Designing a nanobody against a TrbI F-type domain-containing protein

The target was a TrbI F-type domain-containing protein from Sphingomonadales: MSRELARPREQIVTVRLAETIARFVDAEARAQKDPQEGQARTLAYLKAAEAAVQDMGTGGRVVLVAEAVLAGEVPDATPELERRIAARLSPEKHP

The starting nanobody, numbered sequentially rather than by an antibody scheme, was: QVQLVESGGGLVQPGRSLRLSCAASGYILLLFGMAWYRQAPGKQRELVASISIDGSTNYADSVKGRFTISRDNGKNTVYLQMNSLKPEDTAVYYCNVIGINYWGQGTQVTVSS

This is the structural model for those sequences.
């Protein structure tokens, strides 16, 4: 009985995670002059990306890397991933 | 937490062996290949060995036949087996995620009589 009242588990989405990270890395290489500060930003970005993916997977949704889908149409949630990463990197959003 | 931690460096005599470890934390790092670089004092950082996500390896000419890179994805750890060490192998060795400007803190290897 209680299992039928559990949250739906049917939504599968994909994200282009490696590509998203690569774009950040490329942008940092073009803009950055201070290697030490660039590495700190990269670490913060990776932490934010991992946390964002975990948050997207709560509530029964399954998040796959796009490369895991061999067939079928699966919604692309990369824009949501990018929004969540940006939100986590904003210094004024910190409580 | 996302982190790279190198270990296994030390002071050894020429001809001896060392095994370096790079313990990666954060599952996001499993999406990438890994490499070892080294930097001697006053020199540029140079590639020593790399291992791609598919297991393909590449080596600098100066270490071929002496060094072996390997990866244990179950432990999210990359190793560098360094045999027949020479004084010119003296350097700080860094673990790196291929395609990303993210590095560990490094581990010192000193090969000296």
């Amino acid at each position: 009985m209680s299992r039928e009242l559990a949250r739906p588990r049917e939504q599968i989405v994909t994200v282009r995670l490696a590509e998203t990270i690569a774009r950040f890395v490329d942008a940092e290489a073009r803009a950055q002059k201070d290697p030490q500060e660039g590495q700190a930003r990269t670490l913060a970005y990776l932490k934010a990306a991992e946390a964002a993916v975990q948050d997207m997977g709560t509530g029964g949704r399954v998040v796959l890397v796009a490369e895991a889908v061999l067939a079928g149409e699966v919604p692309d949630a990369t824009p949501e991933l990018e929004r969540r990463i940006a939100a986590r990197l904003s210094p004024e959003k910190h409580p | 937490q996302v982190q790279l931690v190198e270990s296994g460096g030390g002071l050894v005599q020429p001809g001896r062996s060392l095994r370096l470890s790079c313990a990666a934390s954060g599952y996001i790092l499993l999406l990438f290949g890994m490499a070892w670089y080294r930097q001697a004092p006053g020199k540029q950082r140079e590639l020593v060995a790399s291992i791609s996500i598919d297991g393909s390896t590449n080596y600098a000419d100066s270490v071929k036949g002496r060094f072996t890179i390997s990866r244990d994805n179950g432990k999210n750890t990359v190793y560098l087996q360094m045999n027949s060490l020479k004084p010119e192998d003296t350097a700080v060795y860094y673990c790196n995620v291929i395609g990303i400007n993210y590095w560990g803190q490094g581990t010192q290897v000193t090969v000296s009589s």

All the structures and binding changes described here were predicted by computation, not observed in experiments.

1. The first substitution, I100G in CDR3, gave a poorer predicted binder. The nanobody's Ile100 had rested against the target's Val25, and with glycine there, the complex could not be modelled reliably. Losing that hydrophobic side chain probably mattered, and the starting sequence remained the working design.

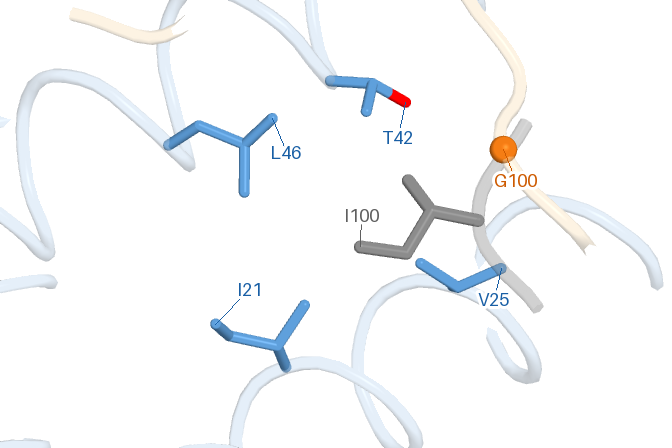
I100G, overlaid on the earlier pose, with the old side chain in gray, the new residue in orange and target residues Ile21, Val25, Thr42 and Leu46 in blue. Here and below, any dashes link polar atoms that lie close in one sampled model; the text follows the consensus of the predictions, so the two can differ.

2. With L29M in CDR1 and G99R in CDR3 together, predicted affinity rose sharply. Gly99 had only grazed the target's Val25, whereas Arg99 lay against its Ala22 and formed a salt bridge with its Asp26. Leu29 had brushed target Leu46, and Met29 made no lasting contact. The charge pair was a plausible source of the gain, but this variant could not separate the two substitutions. Both were carried forward.

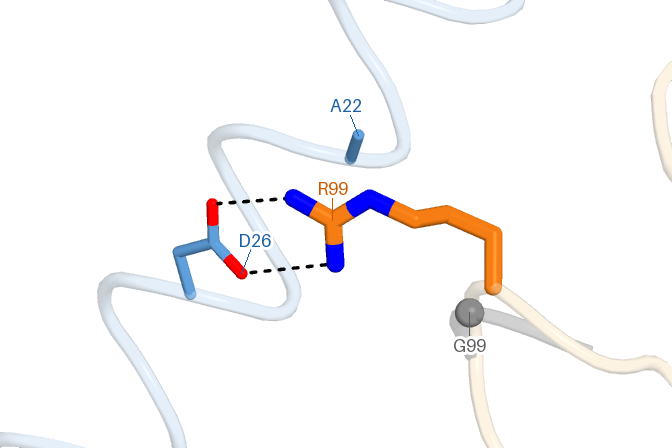
G99R beside target residues Ala22 and Asp26.

3. F32M, in CDR1, reduced predicted binding. Phe32 had touched both Ala18 and Ile21 on a target helix, and methionine kept only Ile21. The nanobody's Trp103 also lost its backbone hydrogen bond to target Gln39. A flexible chain seemed to cover this patch less well than a flat ring, and phenylalanine stayed.

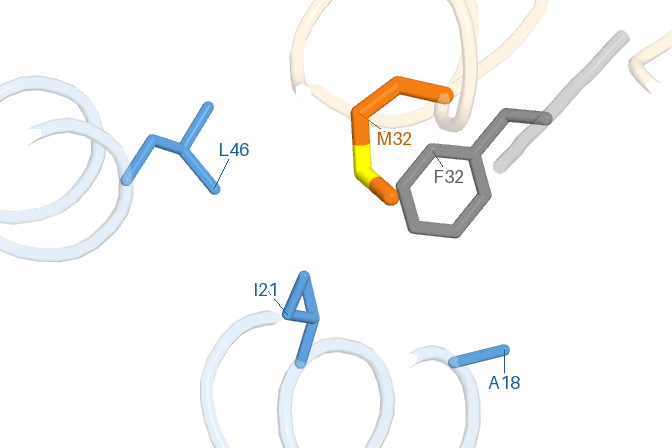
F32M with target residues Ala18, Ile21 and Leu46.

4. Predicted affinity fell with R99H. Histidine just reached the target's Val25, giving up arginine's contact with Ala22 and its salt bridge to Asp26. Being shorter and mostly uncharged at neutral pH, it was presumably a poor partner for that acid. The working design kept arginine.

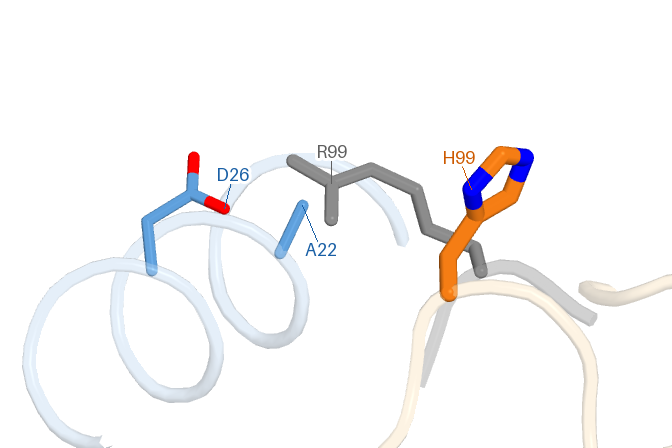
R99H near target residues Ala22 and Asp26.

5. The variant combining I28Y in CDR1 with Y102S in CDR3 was a much poorer predicted binder. Ile28 had leaned on target Leu46, and Tyr102 on target Gln39 and Leu43; afterwards, no dependable binding arrangement emerged. Crowding at one position, lost surface at the other, or both could have been responsible. Neither substitution was kept.

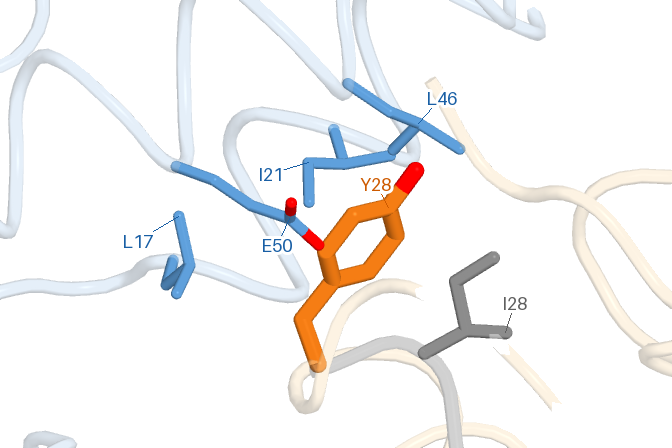
I28Y, overlaid on the earlier pose, among target residues Leu17, Ile21, Leu46 and Glu50.

6. L31S, in CDR1, was predicted to diminish binding. Leucine had covered the target's Leu17 and Ala18, while serine touched Ile21 instead, and the nanobody's Arg99 came away from target Ala22. A small polar group probably suited this greasy surface less well, so leucine was retained.

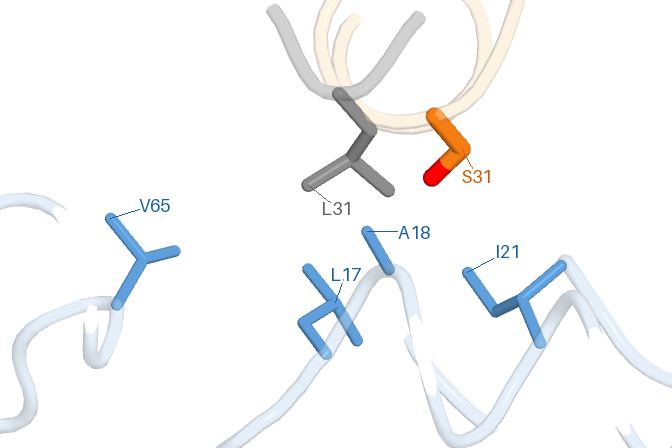
L31S with target residues Leu17, Ala18, Ile21 and Val65.

7. Over in CDR2, D54G improved predicted binding. Neither aspartate nor glycine made a consistent contact with the target, so the contacts did not explain the gain. Removing a charge or letting the loop turn more easily might have helped indirectly. Gly54 joined the working design.

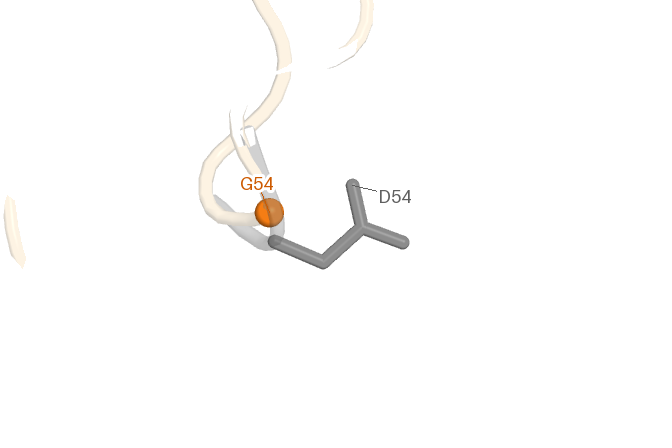
D54G, with no target residue close enough to be drawn.

8. With I28E, predicted affinity decreased steeply. Isoleucine had made a nonpolar contact with target Leu46, and the glutamate variant could not be placed on the target with any certainty. Burying a charge beside a leucine is costly, which may have been the trouble. The substitution was dropped.

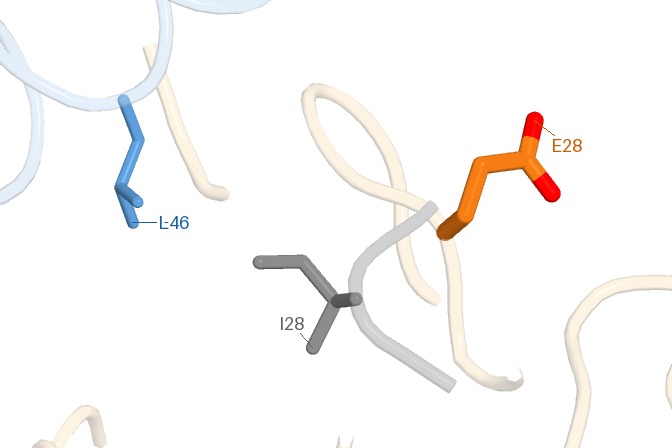
I28E, overlaid on the earlier pose, next to target Leu46.

9. Y102N made a far poorer predicted binder. The tyrosine had lain across the target's Gln39 and Leu43, and with asparagine the binding geometry became uncertain. This time position 102 changed alone, suggesting that a short polar side chain could not replace the broad ring. Tyrosine stayed.

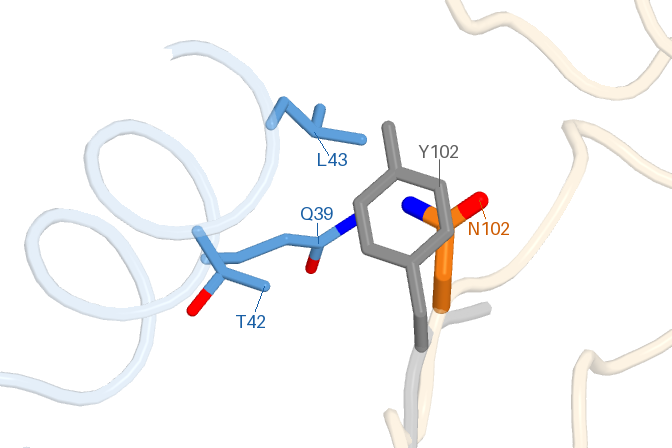
Y102N with target residues Gln39, Thr42 and Leu43.

10. Predicted binding was greatly reduced by F32L. Leucine kept the contact with target Ile21 but exchanged Ala18 for Leu46. Its neighbours shifted too: among other changes, the nanobody's Leu31 lost target Ala18, and its Ile100 traded target Ile21 for Thr42. Hydrophobicity alone apparently was not enough at position 32, and the variant was set aside.

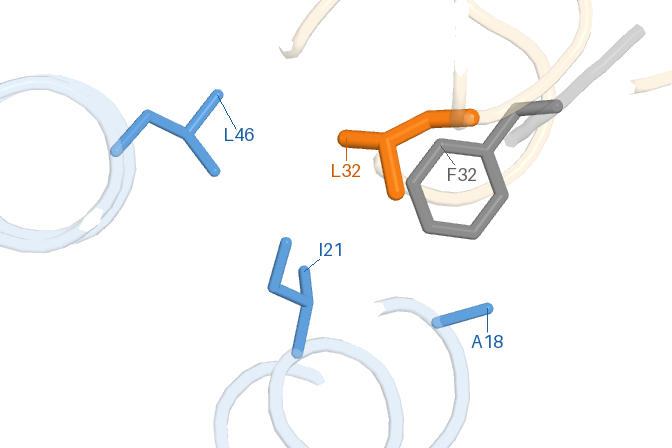
F32L among target residues Ala18, Ile21 and Leu46.

11. I28H was predicted to diminish binding severely. Where isoleucine had sat against target Leu46, histidine yielded no trustworthy model of the complex. Together with the glutamate and, less cleanly, the tyrosine variant, this pointed to a preference for a compact aliphatic side chain. Ile28 remained.

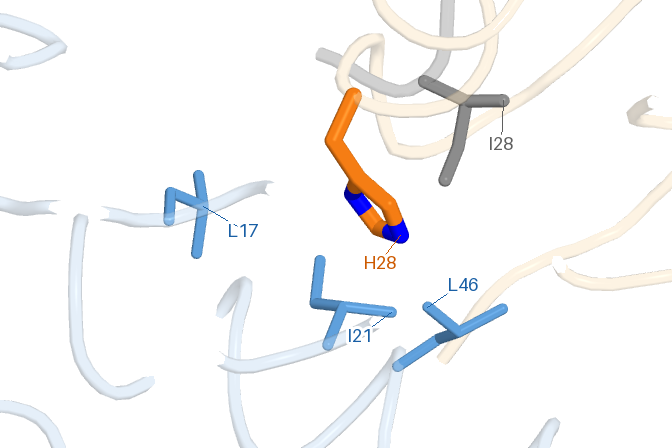
I28H, overlaid on the earlier pose, with target residues Leu17, Ile21 and Leu46.

12. With Y27D in CDR1, predicted affinity decreased. Tyr27 had pressed against target Glu50, which aspartate hardly reached, and the nanobody's Leu31 again lost target Ala18. The substitution removed a large packing surface and put one acid near another, either of which could have hurt. It was not adopted.

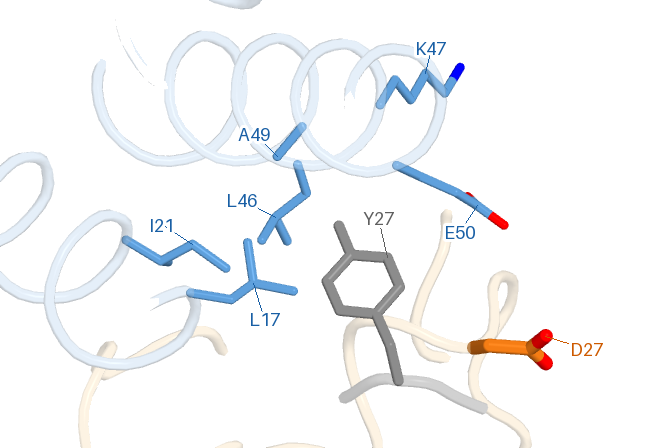
Y27D with target residues including Leu46, Lys47 and Glu50.

13. F32Y produced a better predicted binder. Phenylalanine had contacted target Ala18 and Ile21; tyrosine stayed on Ala18 and made a hydrogen bond to its backbone. The nanobody's Gln3 also picked up target Leu43. Unlike methionine and leucine, tyrosine preserved the aromatic ring, and its hydroxyl appeared to add a polar anchor. It entered the working design.

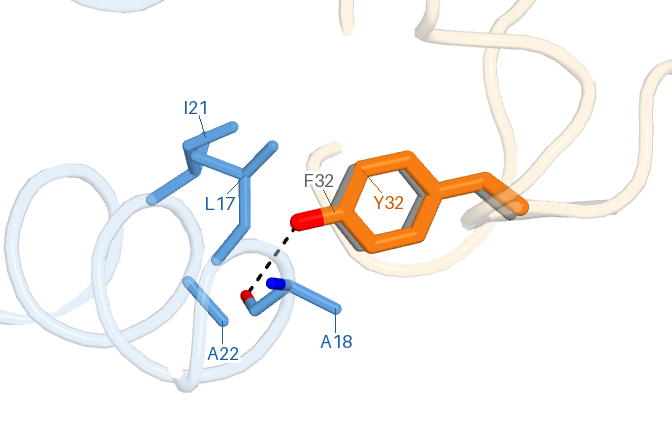
F32Y beside target residues Leu17, Ala18, Ile21 and Ala22.

14. Predicted affinity fell sharply with R99G, a return to the starting residue. Glycine only skimmed target Val25, and the Ala22 contact and Asp26 salt bridge disappeared. The nanobody's Tyr32 also let go of target Ala18, although its Leu30 and Leu31 reached target Val65. Because Met29 was still present, this variant isolated the value of Arg99, which was kept.

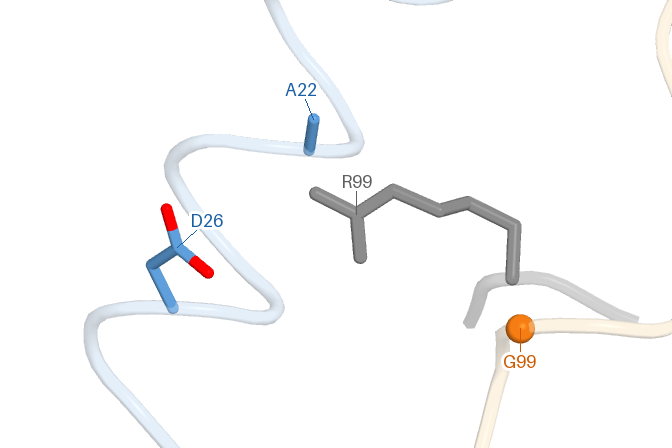
R99G with target residues Ala22 and Asp26.

15. I98P, in CDR3, was predicted to boost binding. Neither residue engaged the target steadily, but the nanobody's Tyr27 gained a contact with target Val53 and a hydrogen bond from its own backbone to Glu50, while losing one to the backbone of Leu46. Proline restricts backbone motion and may have settled the loops into a favorable shape. It was carried forward.

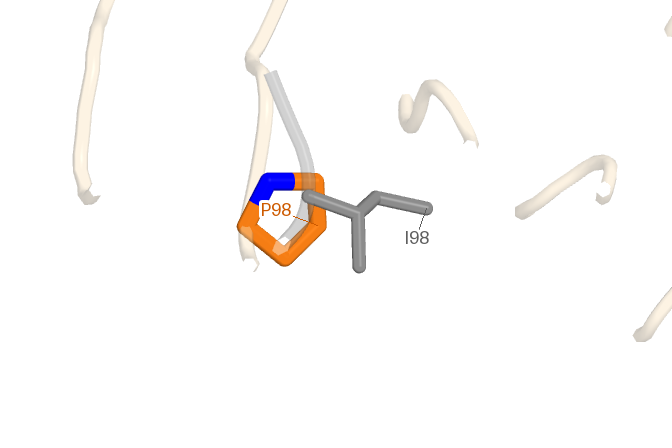
I98P, with no target residue near enough to appear.

16. G26N, in CDR1, strongly reduced predicted binding. Glycine had lightly touched target Glu50, and asparagine held no stable contact. Next door, Tyr27 lost its backbone hydrogen bond to Glu50 and its contact with target Val53. Glycine may have permitted a backbone shape or close approach that positioned its neighbour, and it stayed.

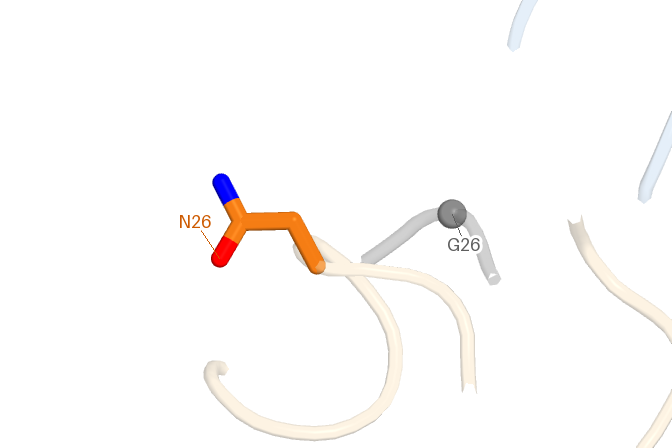
G26N, with the old binder overlaid on the new pose and no target residue close enough to be drawn.

17. The Y32D variant was a much poorer predicted binder. Tyrosine had both nestled against target Ala18 and bonded to its backbone, whereas aspartate left the complex without a convincing arrangement. A short acid probably could neither cover this nonpolar patch nor donate the hydrogen bond. Tyr32 was retained.

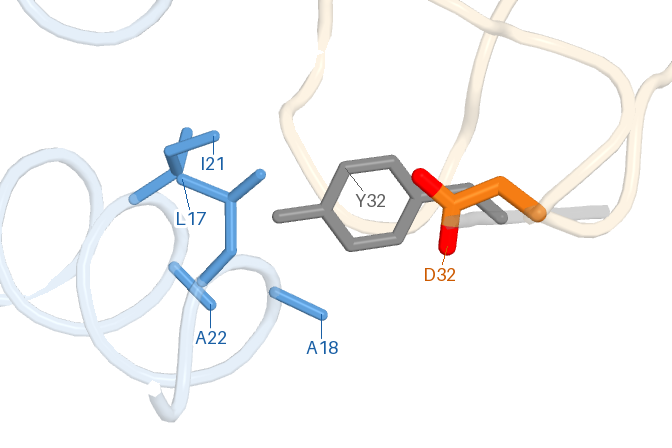
Y32D, overlaid on the earlier pose, with target residues Leu17, Ala18, Ile21 and Ala22.

The best design overall, a far better predicted binder than the starting nanobody, carried L29M, F32Y, D54G, I98P and G99R: QVQLVESGGGLVQPGRSLRLSCAASGYIMLLYGMAWYRQAPGKQRELVASISIGGSTNYADSVKGRFTISRDNGKNTVYLQMNSLKPEDTAVYYCNVPRINYWGQGTQVTVSS

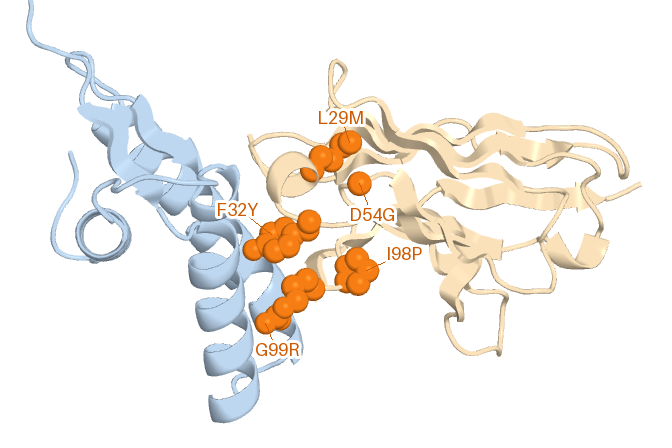
The whole final complex, with the target in pale blue, the binder in pale orange and the side chains that differ from the start as orange spheres.

So what did this target want? The predictions favored hydrophobic coverage of its helices, secured by a few polar bonds. In the confidently modelled final interface, three aliphatic binder residues supplied much of that coverage: Ile28 on target Leu46, Leu31 on Leu17 and Ala18, and Ile100 on Ile21, Ala22, Val25 and Leu46.

They also favored three binder tyrosines: Tyr27 against target Leu17, Glu50 and Val53, Tyr32 bonded to the Ala18 backbone, and Tyr102 across Gln39, Thr42 and Leu43. At position 99 they preferred a long, positive side chain that reached target Asp26, while the backbones of Tyr27 and Trp103 bonded to target Glu50 and Gln39. Outside the main contacts, glycine at 26 and 54 and proline at 98 did best, perhaps by shaping the loops.

The changes to avoid, by these predictions, were small or polar replacements for the hydrophobic residues, acids at 27, 28 or 32, loss of the ring at 32, and loss of the arginine at 99.